# Designing a minibinder for peptide deformylase

The target was peptide deformylase from Patescibacteria bacterium.

Target sequence: MPRLLKIVTHPNPILRTKAADISPAELSEPKFKKFLDDLTLTMYRADGIGLAAIQVGRPINVAVVSTENGPFFLINSAIVSLGEKKELNPEGCLSVPGISGEVSRAIEIKVKGLALDGKAIEFSARDLFARVIQHEVDHLNGILFIDRAARTWKEDKSKKTK

Starting binder sequence: MVEERMEAFLRRLKPGIAKVAEYYLQYRRLMKGATPEQKRRLRRRFERYARHLGFSEEDMRELRAVMKRIEEFLEEEERQ

Predicted starting complex, target first:
């Protein structure tokens, strides 16, 4: 049964750590599948569309991204190319509560990493999917969106429970 | 097709409203299974963004109506 994980918040120093790649042994452990389920639940319950393992206190090169077809996992992932065209759009972060910002991101990127079965994969992403991947890969390199934001503004910190 | 009708709807919007509405749609498609409360929170976040962009009260009213119309399209799409 998946469990909610605690999300760490800025300025917790773990958020500035460069995540370590996971080994083939770690990838095949039943505990890793459990962690992916917990990470996914935590993302959805927190109204997120992406969540990096480092945001839940695990400095490993793992993140989950929401897609129209369900969760997509970034494992030992890196961006191998950034398209030239960029777009300025709002972002928020579960680890920087109450703050939003406009961030310029590449519209199209190419990404490498591992599939769940350990095979190397490379793929292209566009638009919001590309934006979320860039945001999550930044986390895995100790970078927060507020480091890149052109402007930031406060969200309403008092939650309306309606 | 529902998606074609939604695209046509978005294409007729004023450019500032269309930009925000299209980004709302992309975001909303990633929140499958969203509860009514989650949807309301998302719409409020997009209203704050629109205010940051300097929307008039008239444009804010239109944006709210547009986001609700997008929800109607998405609901129709899910039932097919």
């Amino acid at each position: 049964m998946p469990r909610l994980l605690k999300i760490v918040t800025h300025p917790n120093p773990i958020l500035r750590t460069k995540a370590a790649d996971i080994s083939p042994a770690e990838l095949s452990e039943p505990k890793f599948k459990k962690f992916l389920d917990d990470l996914t639940l935590t993302m959805y319950r927190a109204d997120g569309i992406g969540l990096a393992a480092i945001q839940v206190g695990r400095p490993i090169n793992v993140a989950v991204v929401s897609t129209e077809n369900g969760p997509f996992f970034l494992i030992n992932s890196a961006i191998v190319s950034l398209g030239e065209k960029k777009e300025l759009n709002p972002e928020g972060c579960l680890s920087v509560p109450g703050i939003s910002g406009e961030v310029s991101r590449a519209i199209e990127i190419k990404v490498k990493g591992l599939a769940l079965d350990g095979k190397a994969i490379e793929f292209s992403a566009r638009d919001l999917f590309a934006r979320v991947i860039q945001h999550e890969v930044d986390h895995l390199n100790g970078i927060l969106f507020i480091d890149r934001a052109a402007r930031t503004w406060k969200e309403d910190k008092s939650k309306k429970t309606k | 097709m529902v998606e074609e009708r939604m695209e046509a709807f978005l294409r007729r919007l004023k450019p500032g409203i269309a930009k925000v509405a299209e980004y709302y749609l992309q975001y909303r498609r990633l929140m499958k299974g969203a509860t009514p409360e989650q949807k309301r929170r998302l719409r409020r976040r997009f209203e704050r963004y629109a205010r940051h962009l300097g929307f008039s009260e008239e444009d804010m009213r239109e944006l709210r109506a547009v986001m609700k119309r997008i929800e109607e399209f998405l609901e129709e799409e899910e039932r097919q």

All structures and binding outcomes here were predicted from modeled complexes, not measured.

## Step 1: H52R

The binder's H52, in helix 3, hydrogen-bonded to target E102 and R151 and lay against R151 and W153. The H52R variant was predicted to perform far worse than the starting design. No reliable binding arrangement emerged, perhaps because a long, positive side chain was ill suited beside target R151.

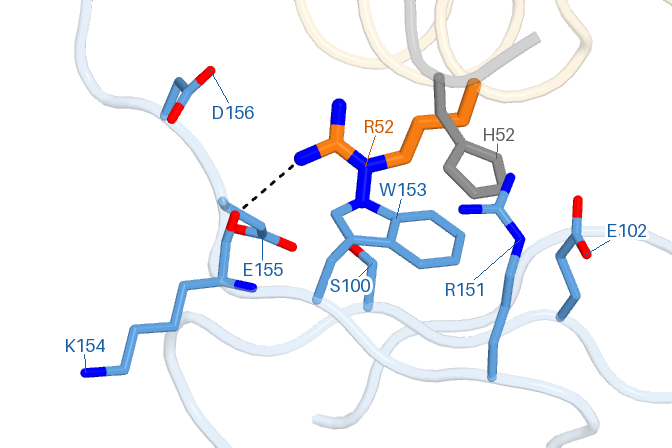
H52R near target E102, R151 and W153, with the old side chain gray, the new one orange and target residues blue. Dashes in these pictures mark polar contacts in a single prediction; the text goes by what most predictions agree on, which may be fewer bonds.

## Step 2: Q26W + R41D

Binder Q26, in helix 2, touched target L128 and hydrogen-bonded to its backbone, while R41, in helix 3, formed a salt bridge with target D47. The computed verdict was strongly destabilizing for binding. The binder could not be placed reliably. Tryptophan may have been too bulky, or aspartate may have repelled D47.

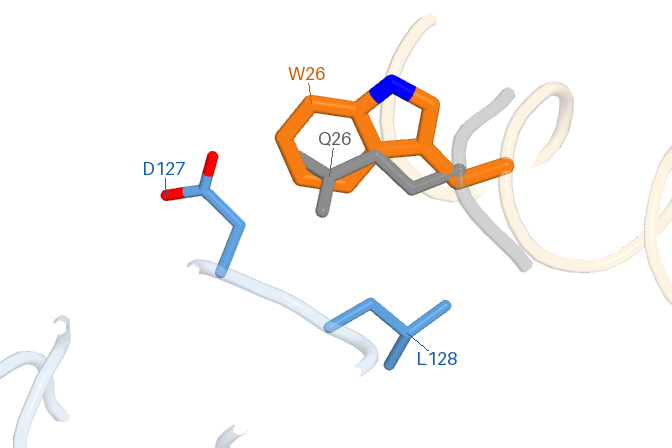
Q26W beside target D127 and L128.

## Step 3: K32Y + R45E

The binder's loop residue K32 lay against target E68 and hydrogen-bonded to its backbone; R45, in helix 3, grazed target G92 and E155. Together, these changes were expected to compromise binding severely. The binder docked differently, with Y32 against target G98, I99 and E155, and E45 in a salt bridge with target R131. These contacts apparently could not replace the original interface.

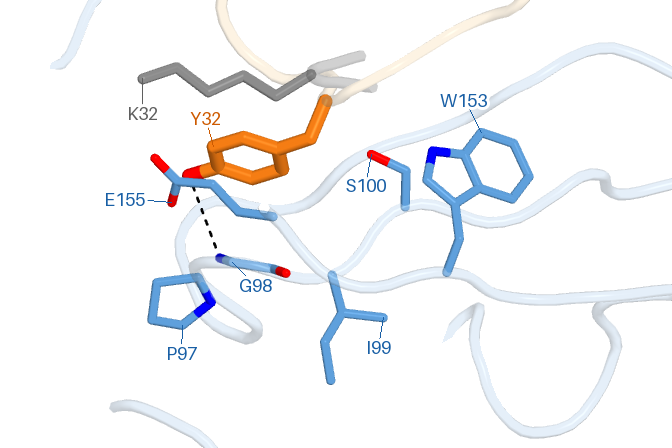
K32Y near target G98, I99 and E155, with the old binder superimposed on the new pose.

## Step 4: Y23F + Y27F + R40L

In binder helix 2, Y23 rested on target N89, P90 and L128 and hydrogen-bonded to the P90 backbone, while Y27 touched target I49 and L128. R40 had no lasting contact. Our model estimated that these changes diminished binding. Both phenylalanines kept the packing, but F23, lacking a hydroxyl, lost the hydrogen bond. That was a plausible cause, though it was not tested alone.

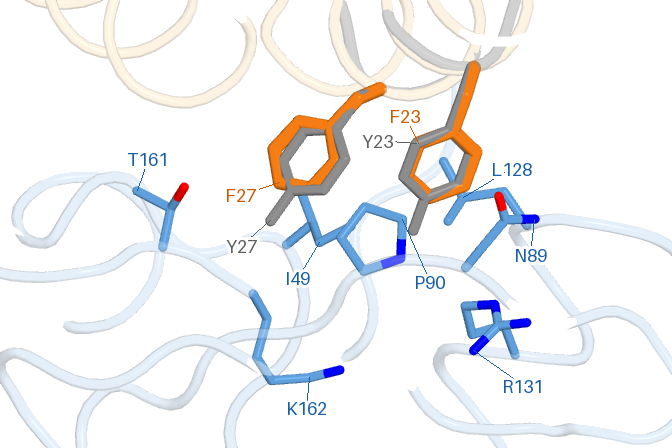
Y23F and Y27F near target I49, N89, P90 and L128.

## Step 5: E37Q

Binder E37, in helix 3, had no persistent partner on the target. Predicted binding with E37Q was comparable to that of the starting design, which was retained. Q37 also stayed out of the interface, so the charge probably mattered little. Elsewhere, binder Y49 gained a hydrogen bond to target E102, without evident benefit.

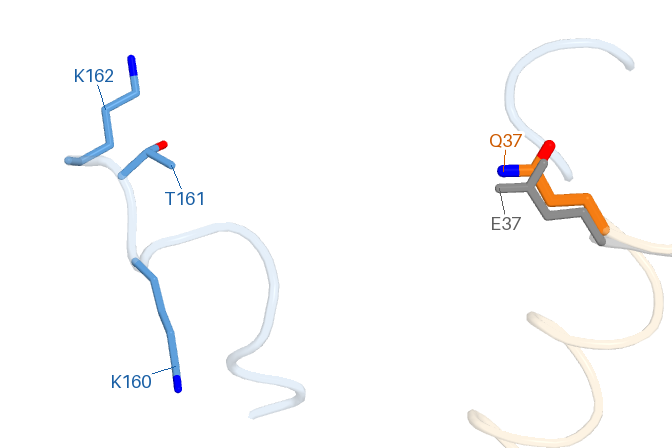
E37Q with target K160, T161 and K162.

## Step 6: Y27M

Binder Y27 sat against the hydrophobic target residues I49 and L128. The Y27M variant was predicted to perform better, and became the best design so far. Methionine kept both contacts, and its flexible chain may have fitted this surface more easily than a ring. Binder R48 also reached target W153 and Y49 hydrogen-bonded to target E102, while L30 lost touch with target S66.

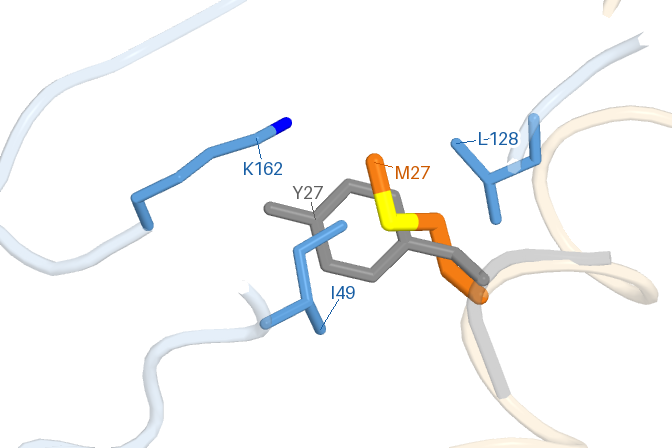
Y27M beside target I49 and L128.

## Step 7: Y23R

Binder Y23 now touched target N89, P90, L128 and R131, and still hydrogen-bonded to the P90 backbone. The model judged Y23R destabilizing relative to the best design so far. Arginine preserved the hydrogen bond but lost the packing and brought positive charge close to R131. Binder K19, Q26 and M27 lost contacts too. The hydrogen bond alone was apparently not enough.

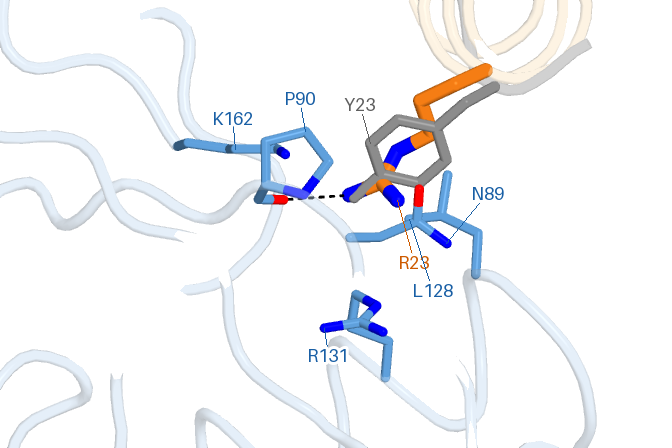
Y23R among target N89, P90, L128 and R131.

## Step 8: F46L + H52E

In binder helix 3, F46 had no stable contact, while H52 hydrogen-bonded to target R151 and touched R151 and W153. This pair was expected to improve binding and was carried forward. L46 brushed target P90, and E52 lay against W153 and hydrogen-bonded to R151 through its own backbone. Binder R45 gained a salt bridge with target E155 as R48 lost one. Glutamate may have suited the neighborhood of R151, but it formed no salt bridge, and neither change could be credited alone.

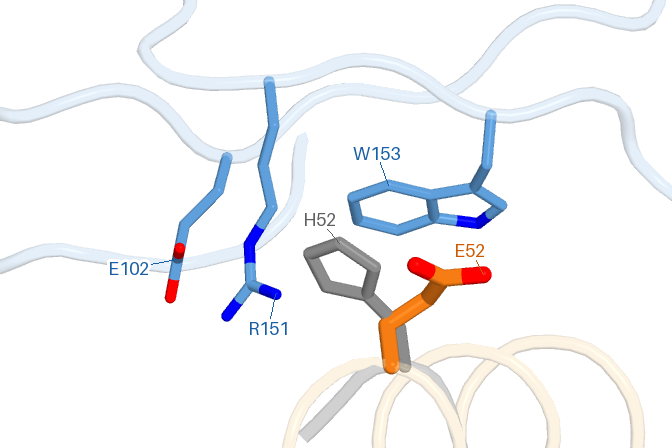
H52E near target E102, R151 and W153.

## Step 9: R29Y + R51K + L53E

Binder R29, in helix 2, lay against target E68. In helix 3, R51 had no lasting contact and L53 grazed target E102 and R151. Our model estimated that the combination greatly diminished binding compared with the step 8 design. Y29 still touched E68, and K51 remained unengaged. Both E52 and E53 formed salt bridges with R151, but E53 also approached the negative E102, and binder K19 lost its hydrogen bond to target N89. Repulsion may have outweighed the new charge pairs.

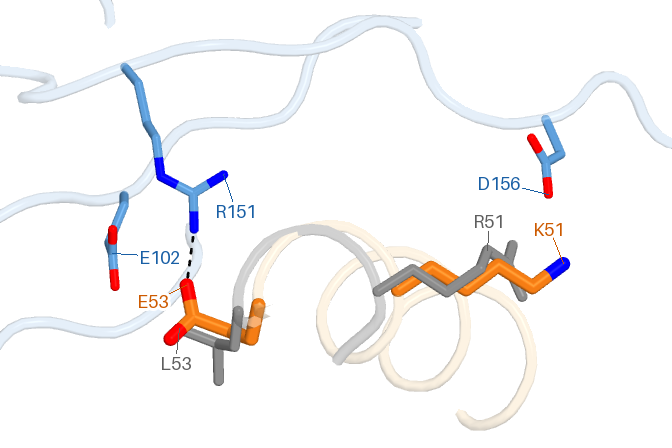
L53E and R51K with target E102, R151 and D156.

## Step 10: R41Y + L46F + Y49R

Binder R41 paired with target D47 and touched K160, and L46 brushed target P90. Y49, also in helix 3, rested on target P90, E102 and W153 and hydrogen-bonded to E102. Binding with these changes was predicted to be far poorer. No dependable complex emerged. Earlier designs had tolerated F46, so suspicion fell on the loss of the R41 charge or the Y49 ring.

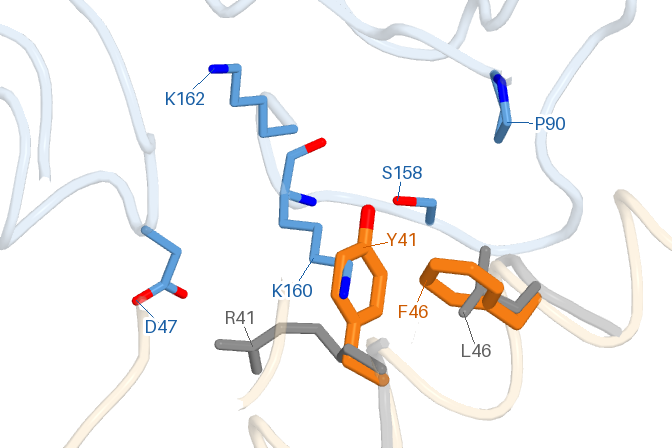
R41Y and L46F near target D47, P90 and K160, overlaid on the earlier design's pose.

## Step 11: K19A + L30E

In binder helix 2, K19 hydrogen-bonded to target N89 and the L88 backbone, while L30 nestled against target I49, T67 and L128. The variant was predicted to perform far worse than the best design so far. Its position on the target was uncertain. Alanine could not supply lysine's hydrogen bonds, and glutamate would have put charge on a largely hydrophobic patch; either could have been responsible.

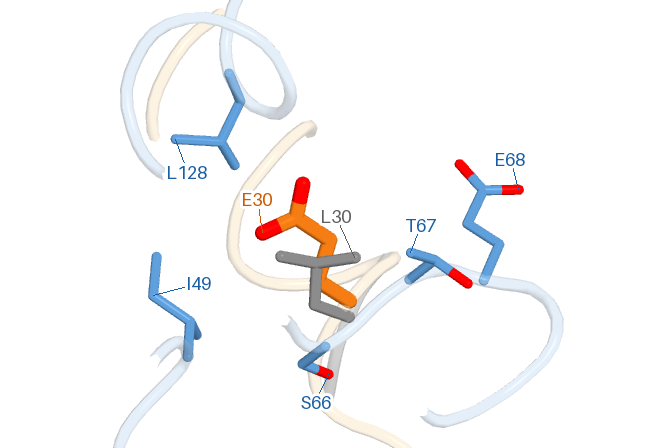
L30E near target I49, T67 and L128, overlaid on the earlier design's pose.

## Step 12: R29N + K32E

Binder R29 touched target E68, and K32 hydrogen-bonded to that residue's backbone. The computed verdict was sharply destabilizing. The model found no convincing way to dock the binder. Removing two positive charges and adding a negative one beside E68 probably made this edge of the interface unfavorable.

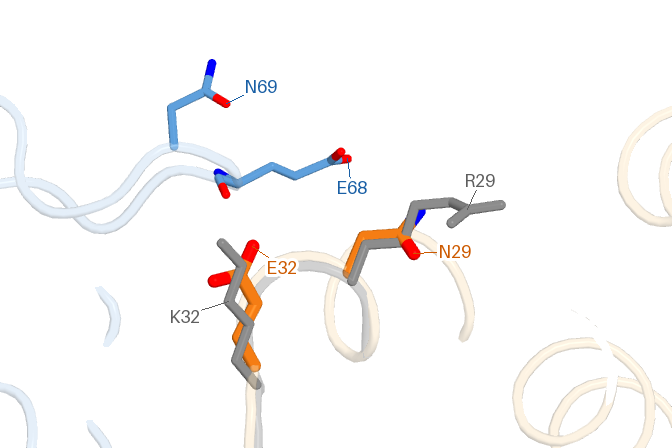
K32E and R29N near target E68 and N69, overlaid on the earlier design's pose.

## Step 13: M27I + R41H + L42A

Binder M27 touched target I49 and L128, R41 engaged target D47 and K160, and L42 had no regular partner. These changes were expected to leave binding about the same, and were not kept. I27 only grazed L128, H41 brushed target K159, and A42 stayed out of contact. Both the R41 salt bridge and binder Q38's hydrogen bond to D47 disappeared, suggesting that they were dispensable in this combination.

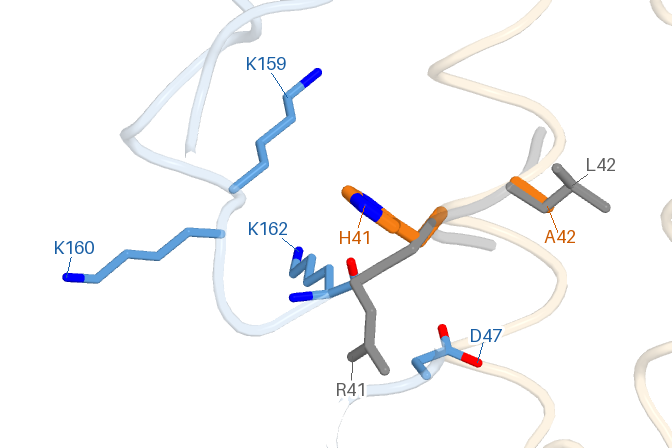
R41H and L42A with target D47, K159 and K160.

## Step 14: Y49W + E52I

Binder Y49 lay on target P90, E102 and W153, hydrogen-bonding to E102, while E52 touched W153 and made its backbone hydrogen bond to target R151. Our model estimated that the pair diminished binding. W49 kept tyrosine's contacts and added target N89. I52 touched R151 and W153 without the hydrogen bond, and binder K19 lost its bonds to target L88 and N89. The larger ring may have displaced K19, though E52I could also have contributed.

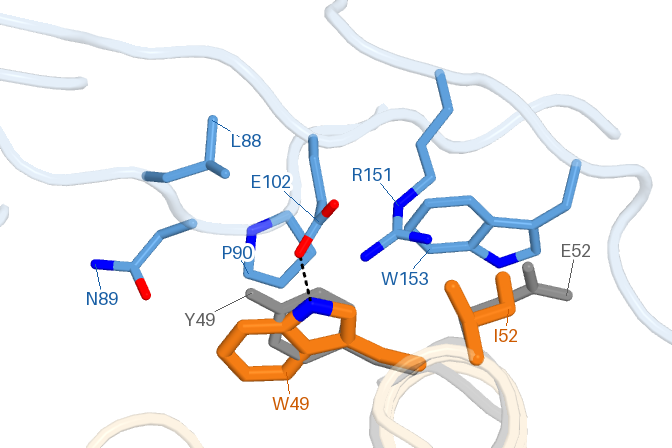
Y49W and E52I near target N89, P90, E102, R151 and W153.

## Step 15: M27I + Q38L + L46M

Binder M27 rested on target I49 and L128. In helix 3, Q38 touched and hydrogen-bonded to target D47, and L46 grazed target P90. Predicted binding was better, making this the best design so far. I27 kept only L128, L38 touched D47 without a hydrogen bond, and M46 still just brushed P90. The contacts did not explain the gain, and no single change could claim it.

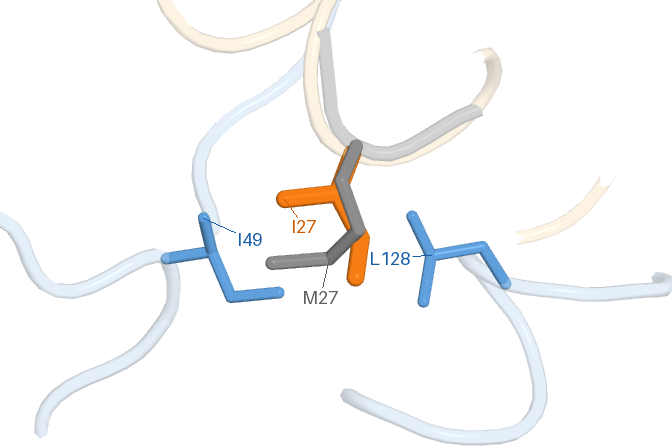
M27I beside target I49 and L128.

## Step 16: L30S + Y49I

Binder L30 lay against target I49, T67, E68 and L128, and Y49 still spanned target P90, E102 and W153. The variant was predicted to perform far worse than the step 15 design. It had no well-defined bound position. Both replacements were smaller, so packing was probably lost on both helices, along with the hydrogen bond to E102.

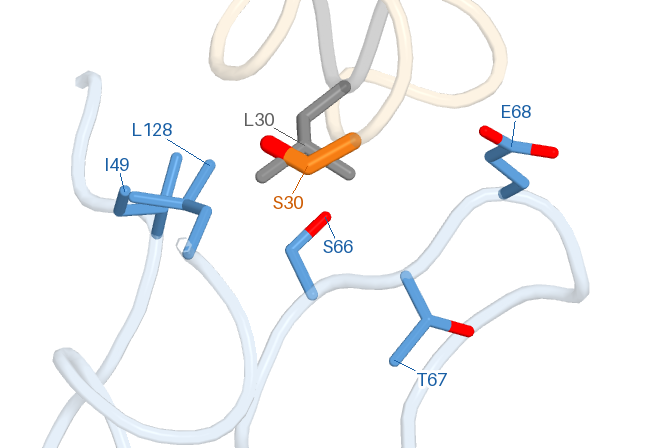
L30S near target I49, T67, E68 and L128.

## Step 17: Y23L

Binder Y23 retained its contacts with target N89, P90, L128 and R131 and its hydrogen bond to the P90 backbone. The model judged Y23L strongly destabilizing. No trustworthy complex was obtained. Leucine offered neither the ring nor the hydroxyl, suggesting that hydrophobicity alone was insufficient here.

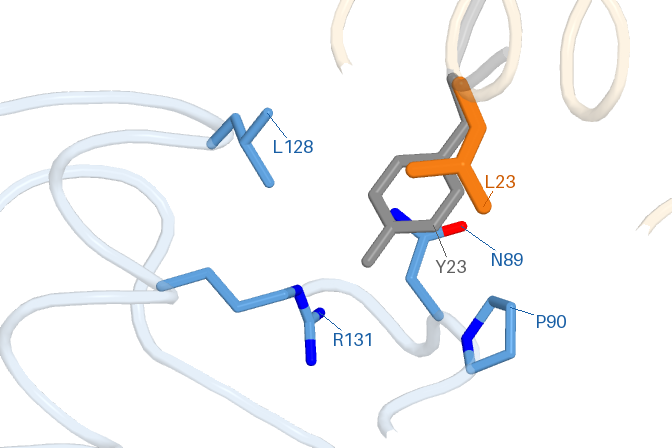
Y23L among target N89, P90, L128 and R131, overlaid on the earlier design's pose.

## Step 18: Y23H + Q26W

Binder Y23 and Q26 both touched target L128, and hydrogen-bonded to the backbones of target P90 and L128, respectively. Changing both was expected to compromise binding severely. The binder's placement was unresolved. Histidine may have been too short to replace tyrosine, and Q26W had also featured in the large predicted loss of step 2, but neither was tested alone.

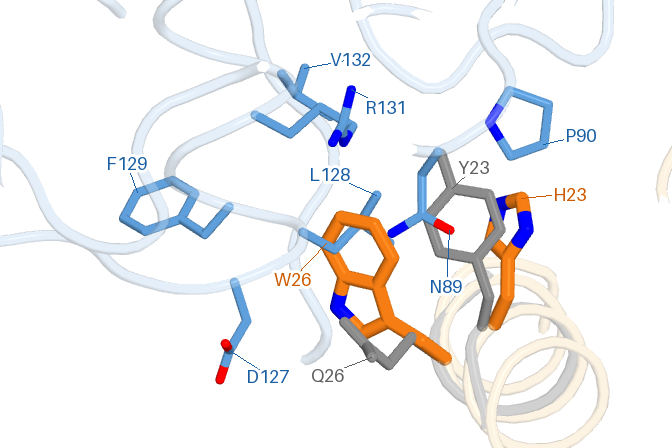
Y23H and Q26W near target P90, D127 and L128, overlaid on the earlier design's pose.

## The final design

The best design overall came from step 15 and differed from the start by Y27I + Q38L + F46M + H52E. It was predicted to bind far better than the starting design, with a confidently modeled interface.

Final binder sequence: MVEERMEAFLRRLKPGIAKVAEYYLQIRRLMKGATPELKRRLRRRMERYARELGFSEEDMRELRAVMKRIEEFLEEEERQ

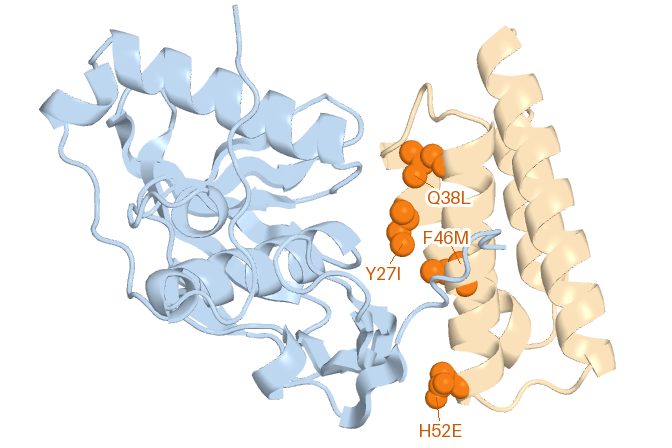
The final complex, with the target pale blue, the binder pale orange and side chains that differ from the start shown as orange spheres.

## What this target wants from a binder

On binder helix 2, the predictions favored tyrosine at 23, whose ring covered target N89, P90 and L128 while hydrogen-bonding to the P90 backbone. Arginine and leucine each fared worse there. Around target I49 and L128, they favored nonaromatic hydrophobic side chains: methionine or isoleucine at 27 and leucine at 30. Binder K19 and Q26 supplied hydrogen bonds, and R29 and K32 put positive charge near target E68, although these residues and L30 were only ever changed in combinations.

On helix 3, the predictions favored keeping Y49 against target P90, E102 and W153, with glutamate at 52 beside target R151 and W153. Leucine at 38 and methionine at 46 were compatible with the best predicted binding, while the salt bridge from R41 to target D47 appeared less essential.

The predictions argued against arginine at 52 and, less directly, against tryptophan at 26, small or charged residues at 30, and acidic residues facing target E68 or E102. Extra salt bridges did not ensure better predicted binding, and every variant that replaced Y23, L30 or Y49 fared worse.